The binder covers a patch of strands and loops on a plastocyanin/azurin family copper-binding protein from Demequina, where aromatic rings lie beside acidic side chains and accessible backbone groups.

Target sequence: MNATHRMSVVQRTTMRAVALGAAAGLALGGCSSEAGTPLDSEVGTDTEETTTVDGDEEVMTMPVTGFEFGYDLGSTEIAAGTYTFDFSNVGSMQHDLRIEGEGLDDGTAVIGPGETDSVTVTLEPGTYTIYCSVGNHRAQGMEVEITVS

Starting minibinder, 64 residues: QYDYDNMDEEEFLRMLFDSFKRYYRLHGGSDEAYDRYFENASRKFSDEQKRKLDEFMRERYGEL

Modelled complex:
Amino acid sequence: MNATHRMSVVQRTTMRAVALGAAAGLALGGCSSEAGTPLDSEVGTDTEETTTVDGDEEVMTMPVTGFEFGYDLGSTEIAAGTYTFDFSNVGSMQHDLRIEGEGLDDGTAVIGPGETDSVTVTLEPGTYTIYCSVGNHRAQGMEVEITVS
Amino acid sequence: QYDYDNMDEEEFLRMLFDSFKRYYRLHGGSDEAYDRYFENASRKFSDEQKRKLDEFMRERYGEL
């Protein structure tokens, strides 16, 4: 159908490089476990309240911004683990952040403009979809696929 | 403030620009913020709708 007049100016800067930024979540956890710097990784002083050694104790934080009609998140390719998605609604309508895939179905509350909410989920390898459940926003394009490996 | 059920094209574009202004401020006011917003907001837009949005926003971009 459309030969699409190259709005290539907008495609020039794919934010795919942020896939390397996802290592930030792993770096937080990974750095603390490296033998060469176990003492330096005493950043875990924040763990004074917990001494758990389960692998899912490393909760990574992913900031997500929502608007009409999409999301901006740091990476769509991330490692398996436990994540808190910090959702900020900067749009003009109500939005939520649902995440679905691999048997998971969870999400934030529906929030209004300028509000925030969070959801914590454990992601196993596979494909997940983040989407807005409000009205017809998903059909308008308010969804993004993430790949977990 | 927006009448989402009866919004005409100009009102819709203005709503998107208002959302972009908040996004832009949050992300440090860079050209990269514009590109990320535009790509993520317009994924289901036709080429013509994308062109109209881009034109509408760029005409007003210098006021930010």

Binder helix 1 lies against target E68 and the V90–M93 loop, while helix 2 meets target F67 and D72. All structures and binding outcomes here are computed, not measured. Each round edits the parent sequence, meaning the best design so far.

## Round 1

How does Y37F/A41L look for predicted binding?

Result: Very poor; the parent sequence stays. Both original helix 2 residues rest on target F67, and A41 shares a backbone hydrogen bond with target F69. The variant cannot be placed reliably. Leucine may crowd this close approach, though the lost tyrosine hydroxyl could also matter.

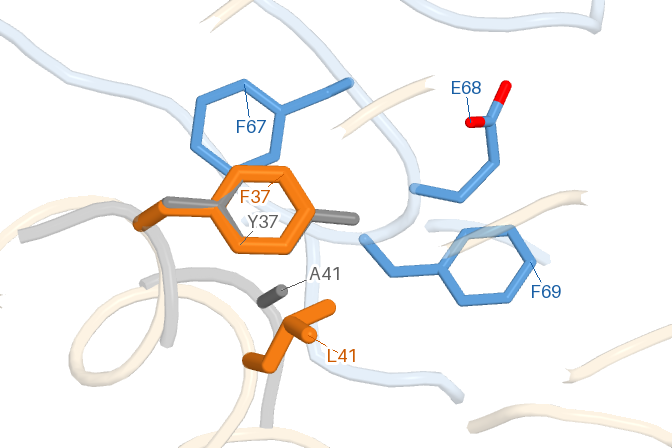
A41L/Y37F overlaid on the earlier pose, with old side chains gray, new ones orange, and target F67, E68 and F69 blue. Here and below, any dashes link polar atoms that lie close in one sampled model; the description keeps to bonds found in a majority of the models.

## Round 2

Is R22Y/D47I predicted to be better, worse or tied?

Result: Far worse. In helix 1, R22 hydrogen-bonds to target S92 and the backbone of V90 and G91, while binder D47 in helix 3 has no stable contact. No convincing complex emerges, plausibly because tyrosine cannot reproduce arginine's spread of hydrogen-bond donors, although neither edit is isolated.

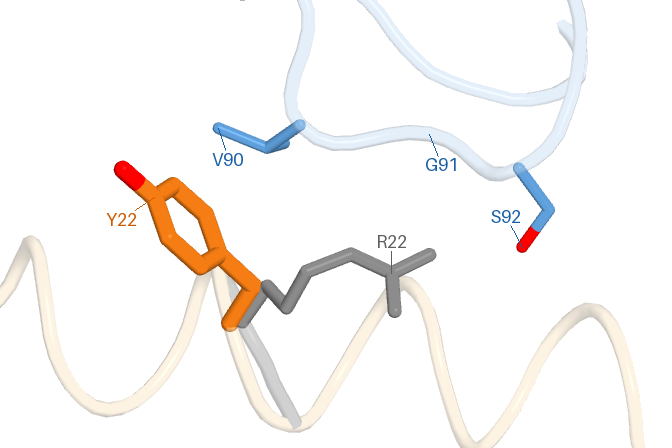
R22Y overlaid on the earlier pose, beside target V90, G91 and S92.

## Round 3

Does R36N/E39Y/R43I improve modelled binding?

Result: No, it is a large regression. In helix 2, R36 forms a salt bridge with target D72 and E39 has no regular partner; loop residue R43 bonds to the target E143 backbone. The variant's placement is uncertain, and losing either arginine could be responsible.

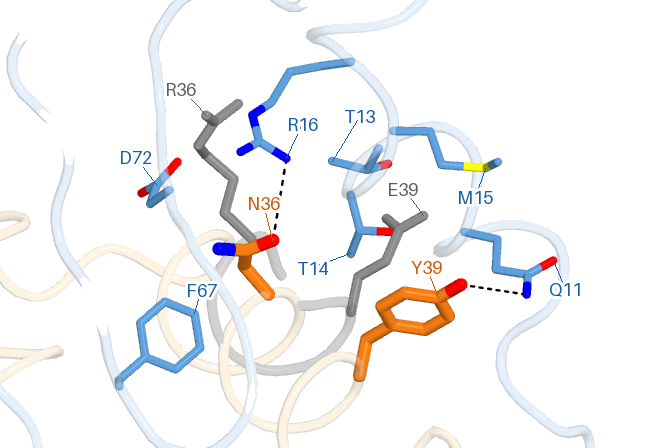
R36N/E39Y with target residues including R16, F67 and D72.

## Round 4

Does D35I/E39L/A41Y retain, exceed or fall short of the parent sequence's predicted binding?

Result: It falls far short. Of these helix 2 residues, only A41 consistently touches the target, at F67 and F69. Again a bulky replacement accompanies the loss of a credible complex, suggesting limited room, though removing the acidic side chains may contribute.

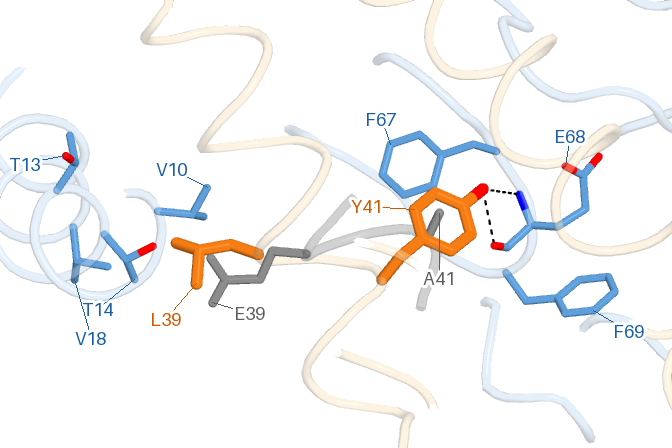
A41Y/E39L with target residues including F67, E68 and F69.

## Round 5

If we make N40L/A41S/R43K, do we lose predicted affinity?

Result: No, we gain it, and this becomes the parent sequence. In helix 2, L40 gives up asparagine's hydrogen bond to the target Y71 backbone but lies against target D72 as well as F67. S41 keeps alanine's contacts, and loop residue K43 bonds to the backbone of target G141 in addition to E143. The binder shifts, and its Y23 leaves target T65. Leucine plausibly suits the aromatic surface, but the gain belongs to the edits together.

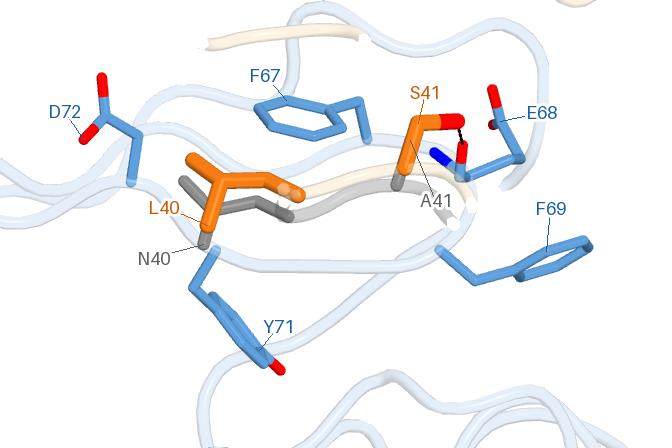
N40L/A41S with target F67, E68, F69, Y71 and D72.

## Round 6

Could you tell me whether R22W loses or gains computed affinity?

Result: It loses a great deal. With tryptophan replacing the helix 1 arginine that bonds to target V90, G91 and S92, the binder has no dependable placement. This single edit shows that R22 matters, probably because a rigid ring cannot match its flexible reach and hydrogen bonding.

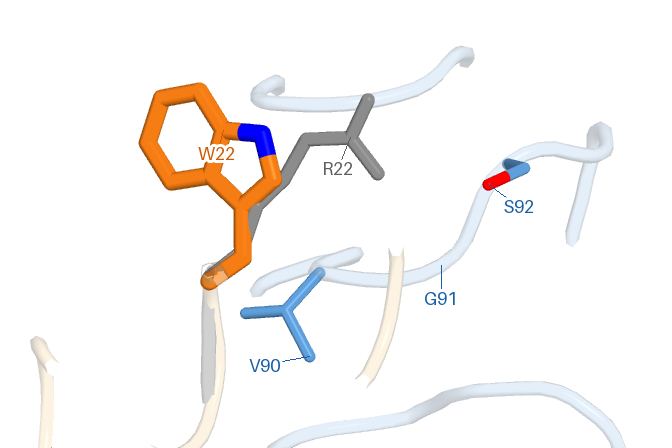
R22W overlaid on the earlier pose, beside target V90, G91 and S92.

## Round 7

How does D5Y/K44N look for predicted binding?

Result: Promising: it improves, and both loop edits carry forward. D5 has no stable contact, whereas Y5 touches target F69, M93, N136 and H137 and hydrogen-bonds to N136 and Q140. N44 keeps lysine's contact with target Q140 and G141 and adds a bond to the A139 backbone. As the binder shifts, its D3 bonds to target N136 and its K43 settles against target G141. Both new side chains seem suited to this polar edge, but their contributions cannot be separated.

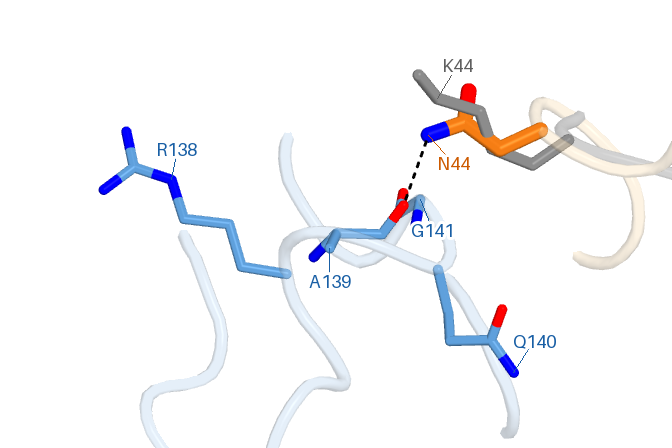
K44N with target R138, A139, Q140 and G141.

## Round 8

Which prediction fits L16F: better, worse or tie?

Result: Worse. L16 in helix 1 sits against target E68, which phenylalanine only grazes. Binder Y5 also loses its bond to target N136 and its packing against N136 and H137, suggesting that the larger ring disturbs the fit elsewhere.

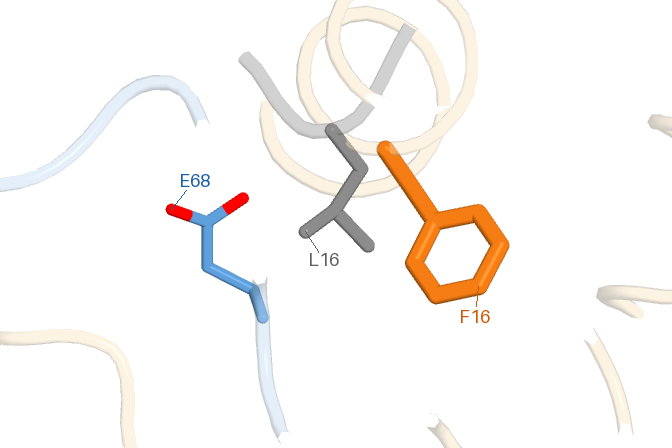
L16F beside target E68.

## Round 9

Does Q1L/Y2I improve modelled binding?

Result: No, it is about the same, so the parent sequence stays. At the binder's tip, Q1 brushes target A139 and Q140, and L1 brushes only Q140. I2 sits more firmly on target Q140 than tyrosine does, but binder F45 leaves target F69. These small changes may cancel.

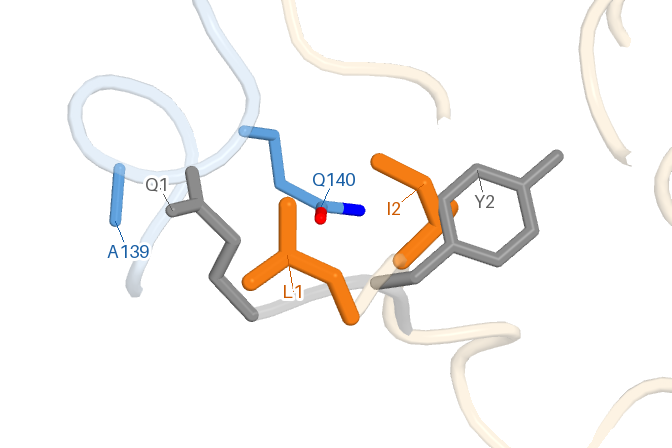
Q1L/Y2I with target A139 and Q140.

## Round 10

Does R36E/Y37I match, exceed or fall short of the parent sequence's computed binding?

Result: It falls far short. In helix 2, E36 loses arginine's salt bridge to target D72, while I37 still touches target F67. The binder moves, separating its D3 from target N136 and its Y5 from target F69 and M93. Reversing the charge near D72 is a likely cause, though Y37I may share the blame.

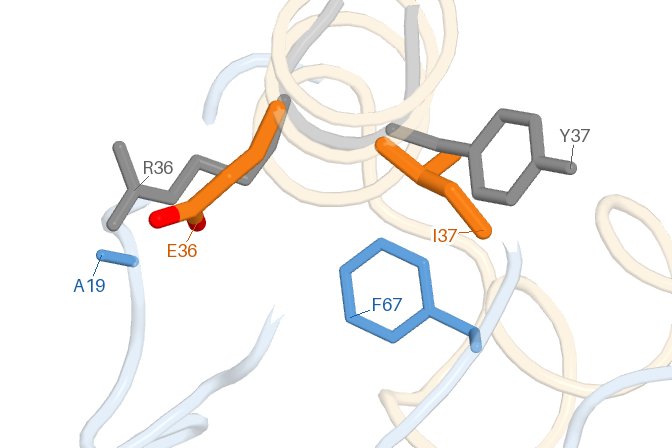
R36E/Y37I with target A19 and F67, the old binder overlaid on the new pose.

## Round 11

If we make Q1L/L26Q/N44P, do we lose predicted affinity?

Result: Yes, it falls sharply. In the parent sequence, Q1 makes only glancing contact, L26 in helix 1 rests on target V90, and N44 engages target A139–G141. The variant finds no reliable placement. Proline removes the amide side chain and constrains the loop, while glutamine makes a nonpolar contact polar; either could hurt.

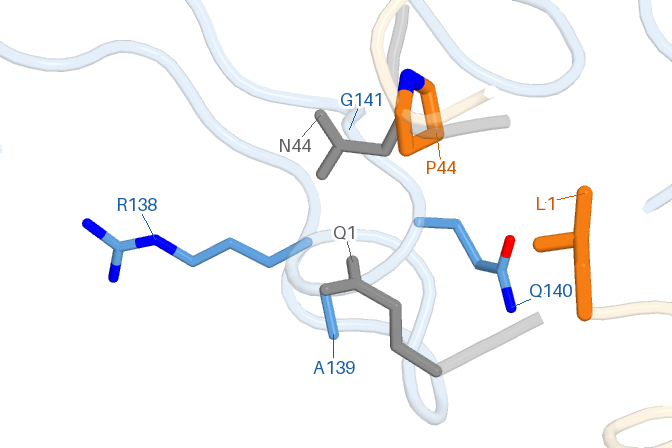
N44P/Q1L with target R138, A139, Q140 and G141.

## Round 12

Would you tell me whether Y37M/L40V gains or loses modelled affinity?

Result: It loses affinity. Both helix 2 positions still touch target F67, but V40 meets target G70 instead of D72. The binder shifts, drawing its N44 off target Q140 and G141 and its F45 off target F69. New contacts, including binder D31 and Y61 with target R6, do not compensate. The smaller side chains may seat the helix less well.

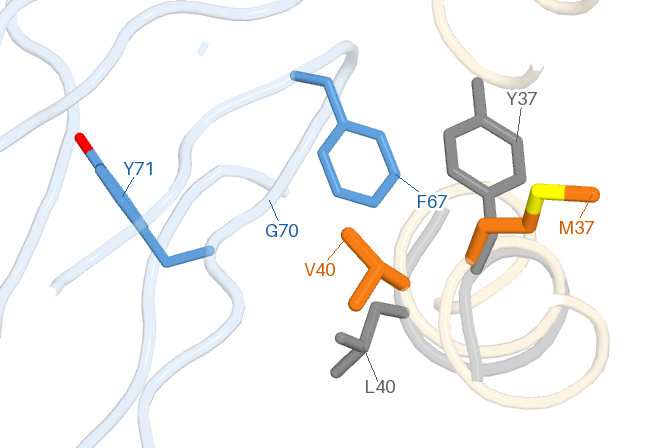
L40V/Y37M with target F67, G70 and Y71, the old binder overlaid on the new pose.

## Round 13

How does R36H/S41H look for predicted binding?

Result: Very poor. In helix 2, R36 pairs with target D72, and S41 nestles against target F67 while bonding to the E68 and F69 backbone. No trustworthy complex emerges. Histidine is probably too short and weakly charged for position 36, too large for position 41, or both.

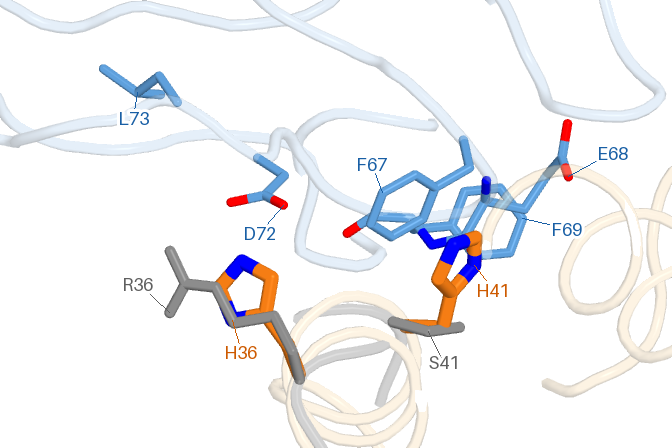
S41H/R36H overlaid on the earlier pose, with target F67, E68, F69, D72 and L73.

## Round 14

Is Y61E predicted to be better, worse or tied?

Result: Better, and it joins the parent sequence. Y61 in helix 3 has no lasting contact, whereas E61 lies against target R6 and forms a salt bridge with it. Binder D31 also pairs with R6, and binder Y34 meets target R6 and V9, although binder D3 loses its bond to target N136. Complementary charge appears to help secure the target's N-terminal segment.

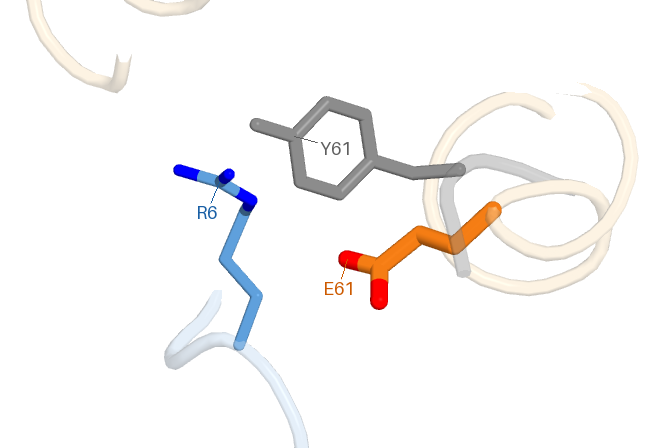
Y61E with target R6, the old binder overlaid on the new pose.

## Round 15

Does L16R/N44E/E61D improve computed binding?

Result: No, it is a large regression. R16 in helix 1 only skims target E68, and loop residue E44 loses asparagine's hold on target A139–G141. D61 keeps the salt bridge to target R6, making the other edits likelier causes. The shifted binder gains contact with target V90, but its Y5, F12 and M15 lose packing against target N136, F69 and E68, respectively.

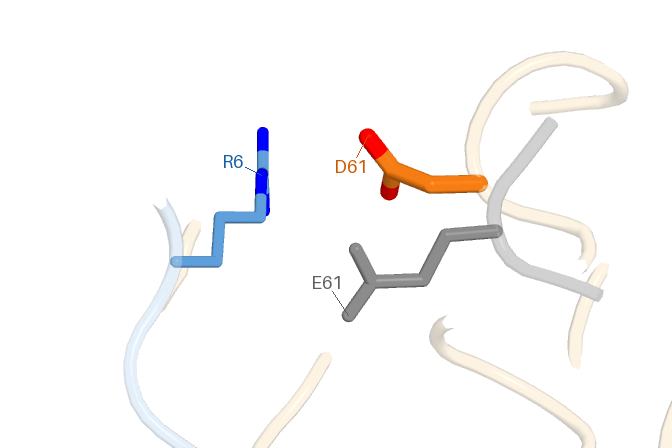
E61D beside target R6.

## Round 16

Does Y23F/N44K retain, exceed or fall short of the parent sequence's predicted binding?

Result: It falls far short. Both positions keep their packing but lose hydrogen bonding: F23 in helix 1 to target D72, and loop residue K44 to the target A139 backbone. Binder D54 also loses contacts with target S8–V10. Packing alone seems insufficient, though neither edit is tested separately.

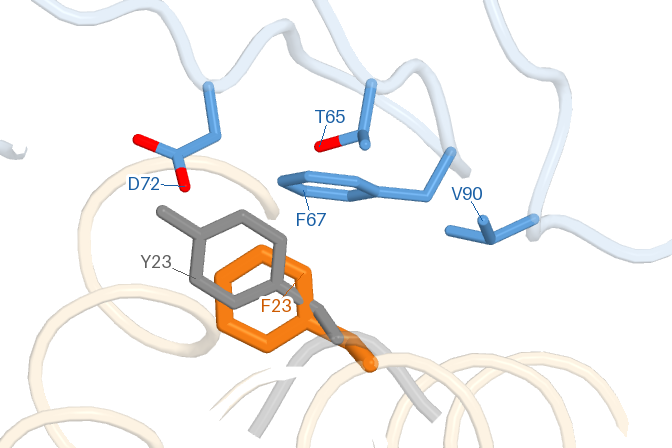
Y23F with target T65, F67, D72 and V90.

## Round 17

If we make Y23F/Y34E/D54L, do we lose modelled affinity?

Result: Yes, it falls. F23 again lacks the hydroxyl for target D72, although binder H27 now bonds there. In helix 2, E34 loses tyrosine's contact with target R6 and V9. In helix 3, L54 trades aspartate's bonds and packing along target S8–V10 for contact with target M7. Binder Y5 and F38 also leave target N136 and V9, respectively. Any of these losses could contribute.

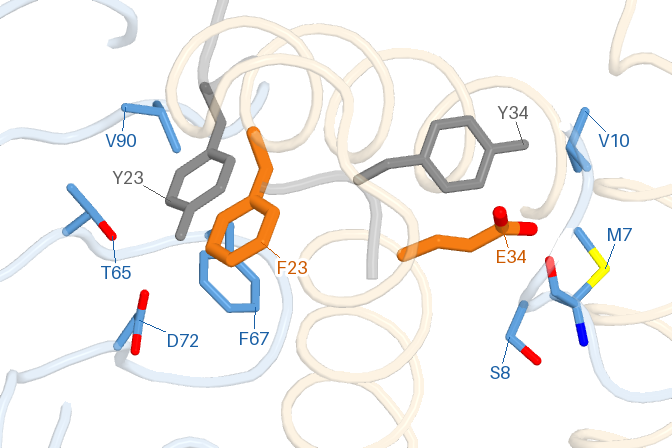
Y23F/Y34E with target residues including M7, S8, V10, F67 and D72.

## What this target wants

The best design comes from round 14 and carries D5Y/N40L/A41S/R43K/K44N/Y61E. It is predicted to bind far better than the start, with a confidently modelled interface.

Final sequence: QYDYYNMDEEEFLRMLFDSFKRYYRLHGGSDEAYDRYFELSSKNFSDEQKRKLDEFMREREGEL

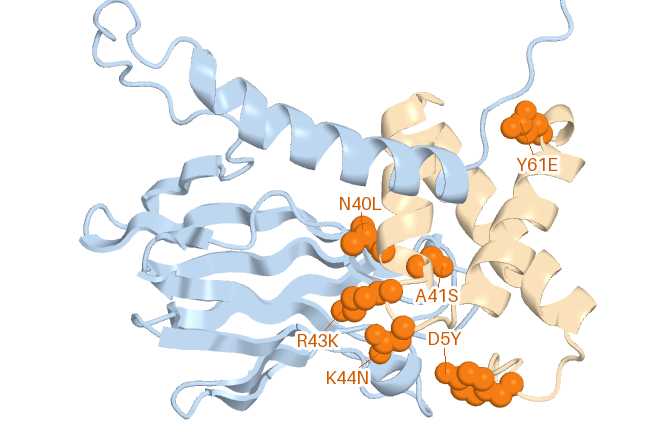
The final complex, with the target pale blue, the binder pale orange and side chains that differ from the start as orange spheres.

At the centre, the predictions favor aromatic or nonpolar binder side chains: Y23, Y37 and L40 around target F67, F12 and F45 on target F69, and M15 and L16 along target E68. They also favor arginine at binder position 22, bonding to the target V90–S92 loop, and at 36, joining the Y23 hydroxyl on target D72. Binder position 41 appears to need a small residue such as serine or alanine.

At the edges, the predictions favor hydrogen bonding from binder Y5, K43 and N44 to the target's N136–E143 stretch. Acidic binder residues suit the target's N-terminal segment, with D31 and E61 at target R6, D35 at R12 and D54 at S8, while binder Y34 and F38 cover target V9.

The clearest edits to avoid are R22W and L16F, each of which lowers predicted binding alone. The predictions also disfavor bulk at 41, replacing R36, Y37 or N44, and removing the Y23 hydroxyl, although that evidence comes from combined edits.